# Designing a nanobody against a Bacillaceae sporulation protein

The target, a sporulation protein from Bacillaceae: MWKEFLSSIGFGSAKVETVIAKEVYKPGDTIKGVVKIHGGNTEQTINKITLSLYTSLEETRDDSDFSFIDEECRHVELGNIGTIHPGEQRSIPIQIPLSANHPITKGNLKTFLRTSLGIPQAVNTTSEDEIIIS

The starting nanobody (VHH): QVQLQESGGGLVQAGGSLRLSCAASGSISRIQYMGWYRQAPGKEREQVAGIDSDGNKFYADSVKGRFTISRDNDTVYLQMNSLKPEDTAVYYCAALLPDEDDPDWYYYYWGQGTQVTVSS

This is the structural model for those sequences.
Amino acid sequence: MWKEFLSSIGFGSAKVETVIAKEVYKPGDTIKGVVKIHGGNTEQTINKITLSLYTSLEETRDDSDFSFIDEECRHVELGNIGTIHPGEQRSIPIQIPLSANHPITKGNLKTFLRTSLGIPQAVNTTSEDEIIIS
Amino acid sequence: QVQLQESGGGLVQAGGSLRLSCAASGSISRIQYMGWYRQAPGKEREQVAGIDSDGNKFYADSVKGRFTISRDNDTVYLQMNSLKPEDTAVYYCAALLPDEDDPDWYYYYWGQGTQVTVSS
Repeated sequence: MWKEFLSSIGFGSAKVETVIAKEVYKPGDTIKGVVKIHGGNTEQTINKITLSLYTSLEETRDDSDFSFIDEECRHVELGNIGTIHPGEQRSIPIQIPLSANHPITKGNLKTFLRTSLGIPQAVNTTSEDEIIIS
Repeated sequence: QVQLQESGGGLVQAGGSLRLSCAASGSISRIQYMGWYRQAPGKEREQVAGIDSDGNKFYADSVKGRFTISRDNDTVYLQMNSLKPEDTAVYYCAALLPDEDDPDWYYYYWGQGTQVTVSS
């Protein structure tokens, strides 16, 4: 009950990271990595894992203000994850194809990979990694 | 819906061979990638072999020279030779396909798995 409430707001919930073999890719490459899930304090069911590859462009506005324009370039979804037990570690190899036209990392334009766990009745757990496109 | 069905698993003595197959069916668009993964009890799932839409093949170091992946349309095969007890695992087929409506969205589909047991 108390642990379930804390998990519903993110405390002690399962965590996710994506480990990639290299951080530098060319447009048209396929990113190969491993999604690692670390069980939290309670048993949780994971509906899906979402991998969002997006670009983020920092723009200067009104002389000193900044804004970010984010655009999703790839969305990869994994189902059939099932239940993660407390303290369990699970690894799922993945691939993410890059567009041949994916923008080069330059100046204020960056590429990120965001990994999210879809957990019913809880705040989704995410992690984020920069990927250099050159 | 896309469905993956593995077959060809079973019990074999060390040094023997098995051929796994995985057929994709249903609402199949262009398959970007198909691969074989395995998971032994208490261990992490690992990629065994994969083949992408361009025909590029990938193998785990532990199976190079013993396993061969091939693909014929929507069916992928894994020829497993010189099998060892450490190859004992549930073998899963996976496929990565783009969404029918949104070409930037991709989905992984997994089979239910087929048991391979290698006795010494």

Residues are numbered sequentially along each chain, not by an antibody scheme. Every structure here is a model, and every outcome is a prediction drawn from it, not a measurement.

The site lies on the target's β-strands. In the binder's CDR3 loop, D104, Y106 and Y108 form backbone hydrogen bonds with target H75 and E77, much as neighbouring strands do in a sheet. CDR1, the framework and parts of CDR3 meet a second target stretch, S91 to P97.

Each trial mutates the reference, meaning the best design so far.

## 1. F58D

F58D, in CDR2, scores above the starting design and becomes the reference. The phenylalanine has no stable contact with the target, whereas the aspartate forms a salt bridge with target K32. This charge pair probably outweighs the loss of packing between binder Q47 and target P93.

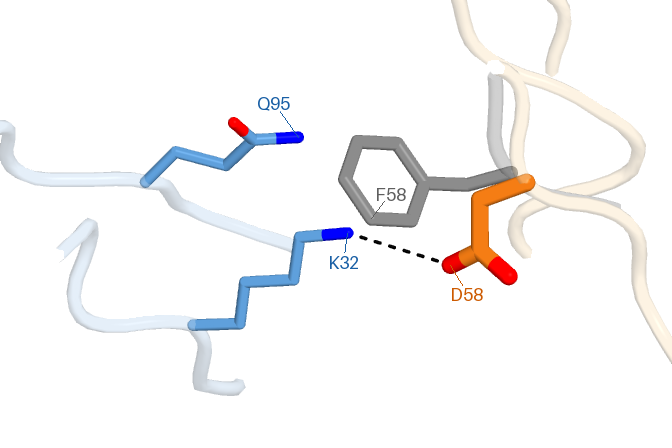
F58D near target K32 and Q95, with the old side chain gray, the new one orange and target residues blue. These views use one predicted model apiece and draw its polar contacts as dashes; some don't hold up in repeat predictions, and the text doesn't count them.

## 2. Y33F/L96F/D104G/Y108F

Y33F/L96F/D104G/Y108F scores far below the reference, and the variant cannot be placed reliably on the target. In the reference, binder Y33 rests on target Q95, and binder L96 on target P97. D104G removes the carboxylate paired with target R74, while Y108F removes the hydroxyl that likely bonds to the target Q95 backbone. Any of the four could contribute.

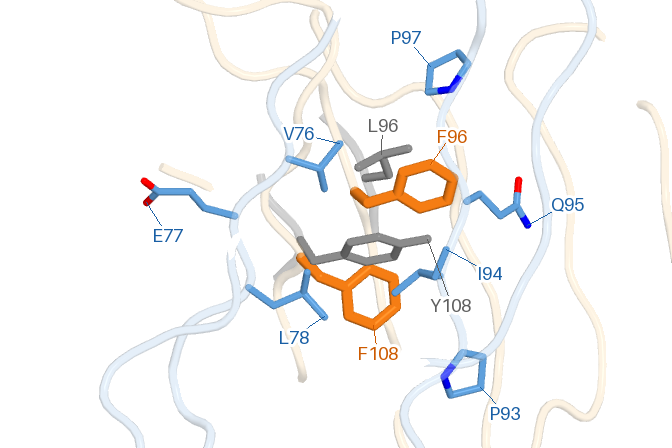
Y108F and L96F overlaid on the reference pose, near target V76, L78, Q95 and P97.

## 3. Y108D

Y108D alone scores far below the reference, leaving no dependable pose. The tyrosine lies against target V76, L78 and I94, a hydrophobic patch spanning both stretches of the site. Aspartate is short and costly to strip of water, so it is probably a poor match for this surface.

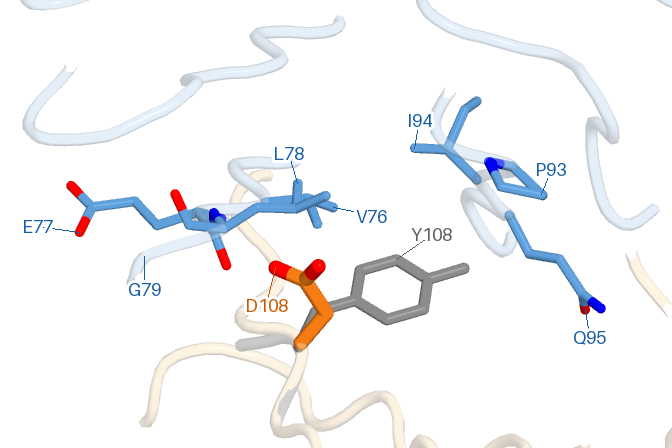
Y108D overlaid on the reference pose, near target V76, L78 and I94.

## 4. L96M

With L96M, at the base of CDR3, the design scores below the reference. Both side chains touch target P97, and binder E44 even gains a salt bridge with target K36. The contacts do not explain the decline, though flexible methionine may cost more to hold in place.

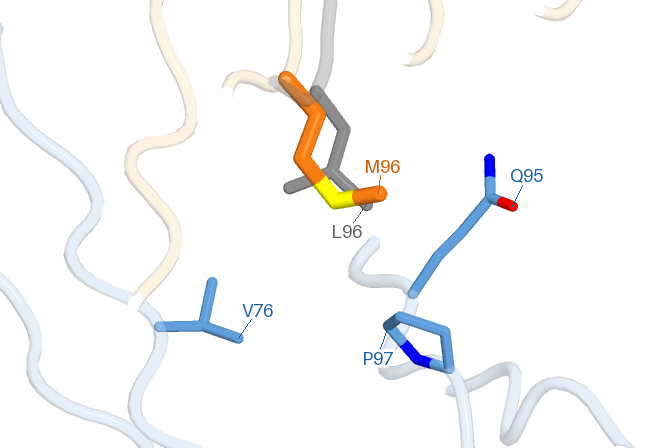
L96M beside target V76, Q95 and P97.

## 5. Q32D

The CDR1 mutation Q32D scores below the reference. Glutamine only grazes target P97, and the shorter aspartate makes no lasting contact. Binder E44 also stops packing against target S91. These small losses, along with a charge that finds no target partner, may account for the result.

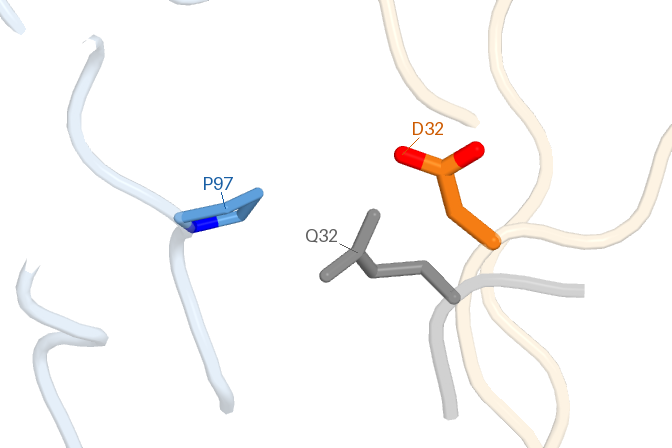
Q32D near target P97.

## 6. Y33S/D104S/Y106I/Y107K

Y33S/D104S/Y106I/Y107K scores far below the reference, and its placement is uncertain. Three binder rings disappear: Y33 from target Q95, Y106 from target R74, V76 and P97, and Y107 from target E77. Serine also lacks the charge that pairs D104 with target R74. The combined loss plausibly unsettles the interface, but no single cause is isolated.

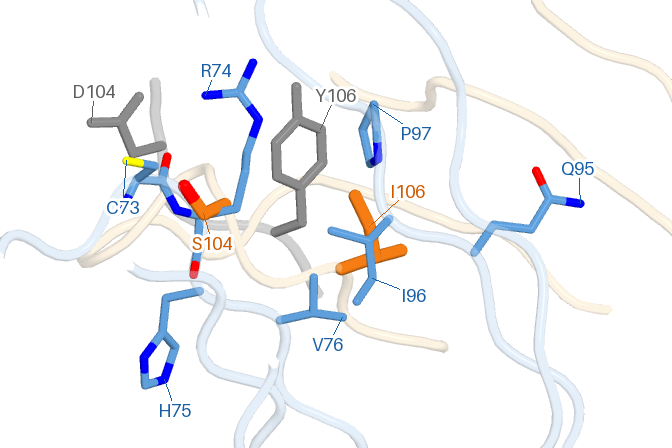
Y106I and D104S overlaid on the reference pose, near target C73, R74, V76 and P97.

## 7. Q32F/Y33F/W105K/Y108L

Together, Q32F/Y33F/W105K/Y108L score far below the reference and yield no trustworthy pose. Leucine keeps position 108 hydrophobic, but lacks tyrosine's reach and hydroxyl. That is one possible explanation, although the binder side chains facing target P97, Q95 and H75 change too.

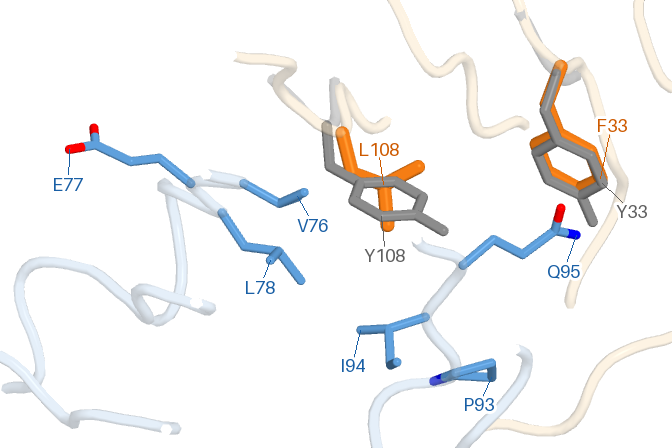
Y108L and Y33F overlaid on the reference pose, near target V76, L78, I94 and Q95.

## 8. Y33K/W105R/Y106F/Y108K

Y33K/W105R/Y106F/Y108K scores far below the reference, with no reliable arrangement of the complex. Three aromatic residues become positively charged, and Y106 loses its hydroxyl. Lysine at 108 would bring a charge to the target's hydrophobic patch, as aspartate would in trial 3, making it a reasonable suspect.

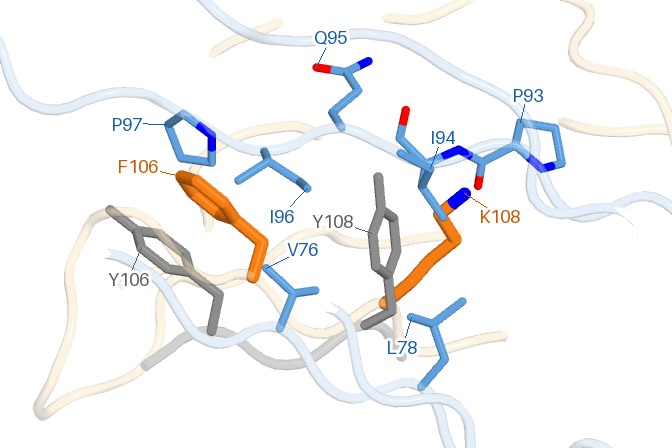
Y108K and Y106F overlaid on the reference pose, near target V76, L78, I94 and P97.

## 9. W105F/Y106L/Y107G

The consecutive mutations W105F/Y106L/Y107G score far below the reference, and the pose is unresolved. All three shrink side chains that lie along target R74 to E77. Glycine also frees the backbone, which may make the strand-like pairing harder to maintain.

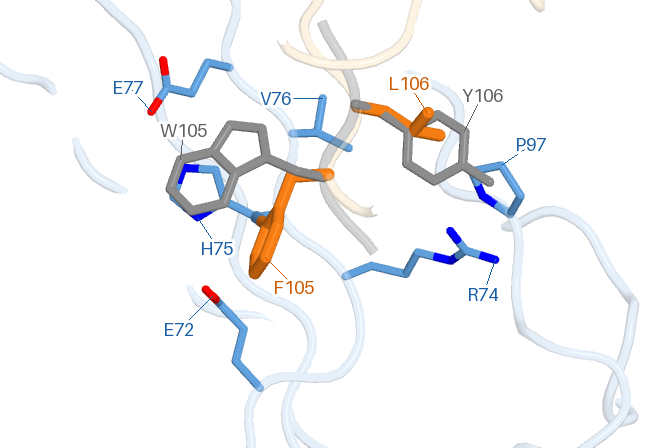
Y106L and W105F with target R74, H75, V76, E77 and P97.

## 10. W105N

On its own, W105N scores below the reference. Asparagine still lies against target H75, as tryptophan does, so the partner is unchanged. A short polar side chain may simply cover the histidine ring less well than a longer one.

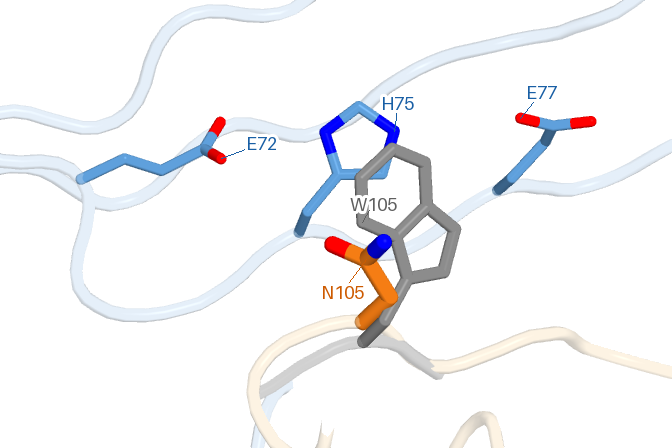
W105N near target E72, H75 and E77.

## 11. Y33F/L97I/W105K

Y33F/L97I/W105K scores far above the reference, and all three mutations are carried forward alongside F58D. The contacts offer little explanation. Binder F33 stays on target Q95, binder K105 stays on target H75, and position 97 has no steady partner before or after. Binder Y106 even loses its packing against target V76.

Lysine may suit this spot because its long stem can lie on H75 while its charge complements nearby target E77, but the gain belongs to the set. Y33F and W105K also appear in trial 7, which points suspicion there toward Q32F or Y108L.

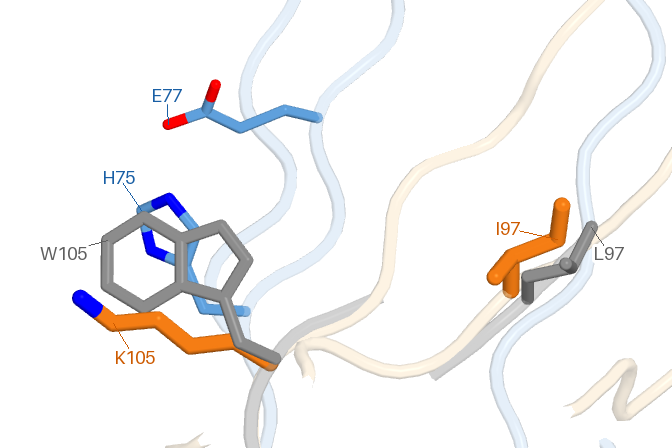
W105K and L97I with target H75 and E77.

## 12. Q32Y/P98E/Y106F/Y108W

Q32Y/P98E/Y106F/Y108W scores below the new reference, and the binder sits differently. The backbone bonds of position 106 move from target H75 and E77 to E77 and G79. Binder W108 leaves the hydrophobic patch, bonding with target G79 and N80 and lying against I81, R90 and I92.

Binder Y32 now covers target P93 to Q95 and hydrogen-bonds to Q95, while binder E98 finds no partner. The larger rings at 32 or 108 may drive this two-residue slide. New contacts do not necessarily make a better interface.

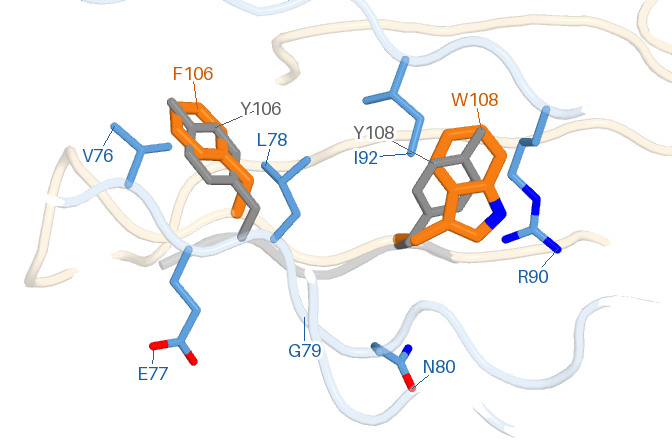
Y108W and Y106F, with the old binder overlaid on the new pose, near target V76, L78, G79, N80, R90 and I92.

## 13. Q32W/D104M/Y106K

With Q32W/D104M/Y106K, the design scores far below the reference and has no credible pose. Methionine cannot form the salt bridge with target R74, and lysine replaces the ring beside that arginine with a like charge. Attraction may thus turn into repulsion, though the added bulk at 32 could also matter.

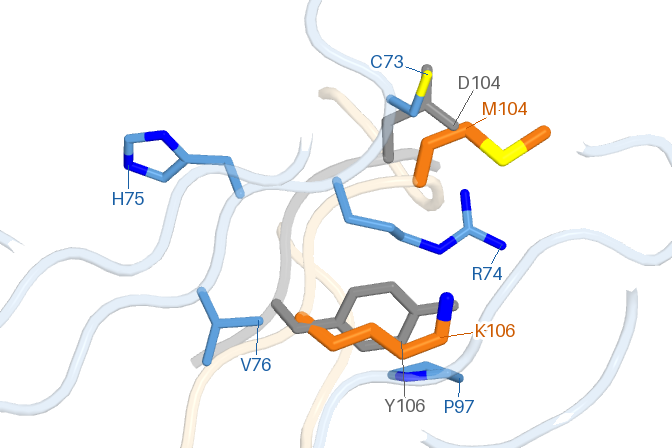
Y106K and D104M overlaid on the reference pose, near target C73, R74, H75 and P97.

## 14. D104P

D104P scores below the reference. Aspartate touches target C73, pairs with R74 and bonds to the H75 backbone; proline, with no charge and a constrained backbone, keeps none of these contacts. Binder W110 also leaves target P93. Binder Y106 regains target V76 and binder Y108 its bond to the target Q95 backbone, apparently without making up the difference.

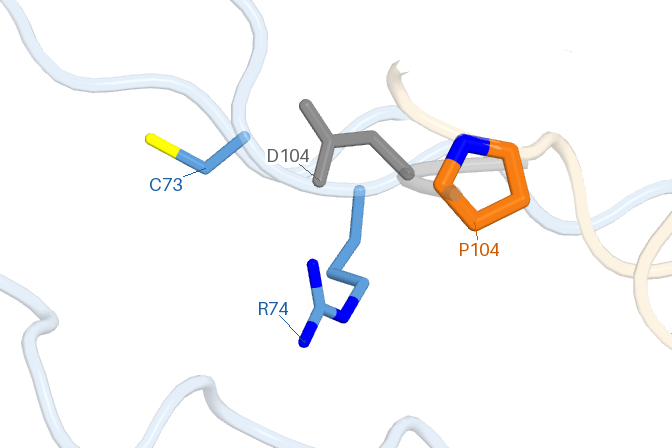
D104P near target C73 and R74.

## 15. F33Y/L96M/P103V/D104N

The combination F33Y/L96M/P103V/D104N scores below the reference. Asparagine preserves the contacts with target C73 and H75, but offers R74 a hydrogen bond in place of a salt bridge. Binder Y33 still meets target Q95, which M96 now touches too, and V103, like proline, just brushes target R74. Binder Y108 loses target I94. The missing charge is a plausible cause, but L96M is already unfavorable alone in trial 4.

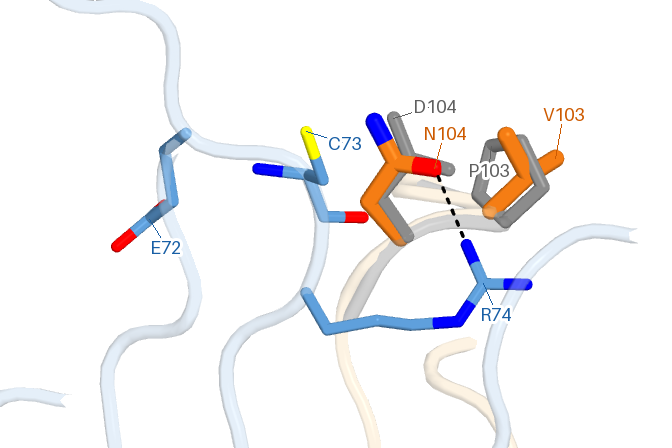
D104N and P103V near target E72, C73 and R74.

## 16. Y108D

Y108D, now in the updated background, again scores far below the reference and cannot be positioned with confidence. Here the tyrosine covers target V76, L78, I94 and Q95 without the hydrogen bond to Q95. This suggests that its packing matters apart from that bond.

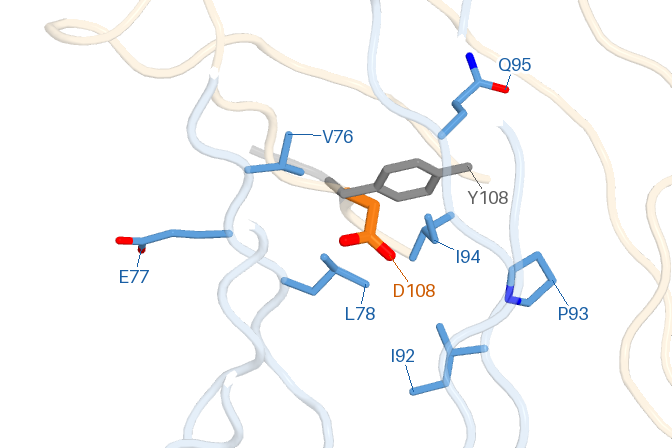
Y108D overlaid on the reference pose, near target V76, L78, I94 and Q95.

## 17. L96T/Y106Q/Y108F

L96T/Y106Q/Y108F scores far below the reference, with no reliable pose. Both binder side chains on target P97 become smaller and more polar, which probably reduces packing. Y108F looks conservative, but here, as in trial 2, its effect cannot be separated from the others.

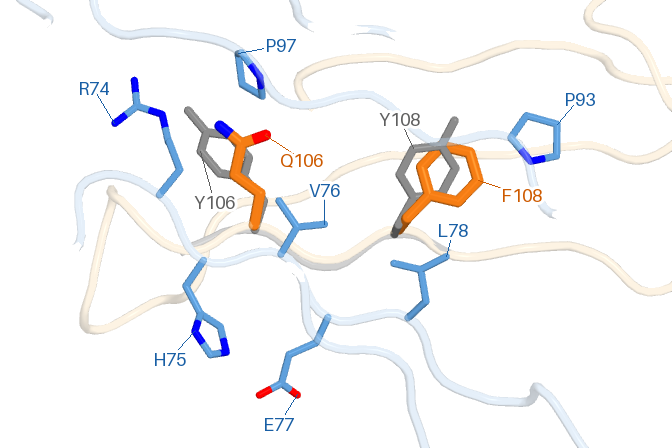
Y108F and Y106Q overlaid on the reference pose, near target R74, V76, L78 and P97.

## 18. R30S/P98E/E100D/Y106F

R30S/P98E/E100D/Y106F scores above the reference and replaces it. Binder F106 keeps the packing on target R74 and P97 and the backbone bonds to H75 and E77, while restoring contact with V76. The hydroxyl therefore seems dispensable. Positions 30, 98 and 100 have no persistent target contact before or after, but could act through loop shape or net charge, so Y106F cannot take sole credit.

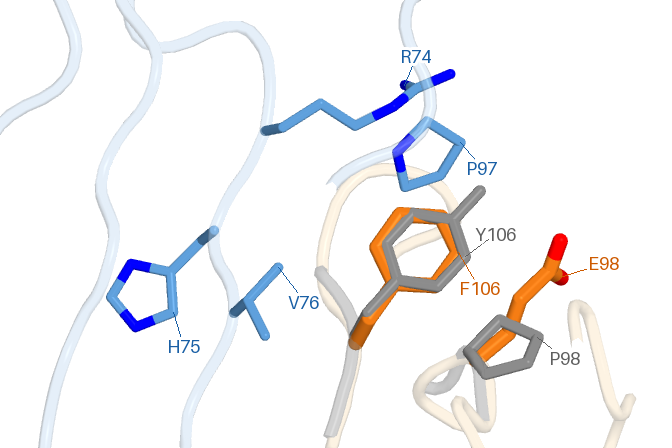
Y106F and P98E with target R74, H75, V76 and P97.

## The best design

The design from trial 18 is the best overall: QVQLQESGGGLVQAGGSLRLSCAASGSISSIQFMGWYRQAPGKEREQVAGIDSDGNKDYADSVKGRFTISRDNDTVYLQMNSLKPEDTAVYYCAALIEDDDDPDKFYYYWGQGTQVTVSS

It carries R30S/Y33F/F58D/L97I/P98E/E100D/W105K/Y106F, scores far above the start and has a confidently predicted interface.

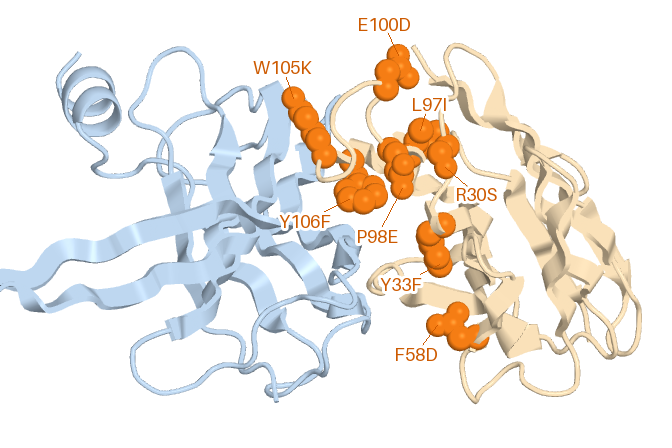
The final complex, with the target pale blue, the binder pale orange and side chains that differ from the start as orange spheres.

## What this target wants

The predictions favor a CDR3 whose backbone pairs with target H75 and E77 through positions 104, 106 and 108. They favor tyrosine at 108, over target V76, L78 and I94, and an aromatic ring at 106, against target R74, V76 and P97.

Around this core, the best model has three salt bridges: binder D58 with target K32, binder D104 with target R74, and binder K105 with target E77. Of the retained mutations, only F58D is shown to help by itself. Binder F33, L96 and Y107 add packing on target Q95, P97 and E77 respectively, while framework Y37, R45 and W110 gather around target P93.

The predictions argue most clearly against aspartate at 108, and also against proline at 104, asparagine at 105, methionine at 96 and aspartate at 32. Evidence from combined mutations further discourages removing the charge at 104 or the ring at 106, or replacing Y108 at all.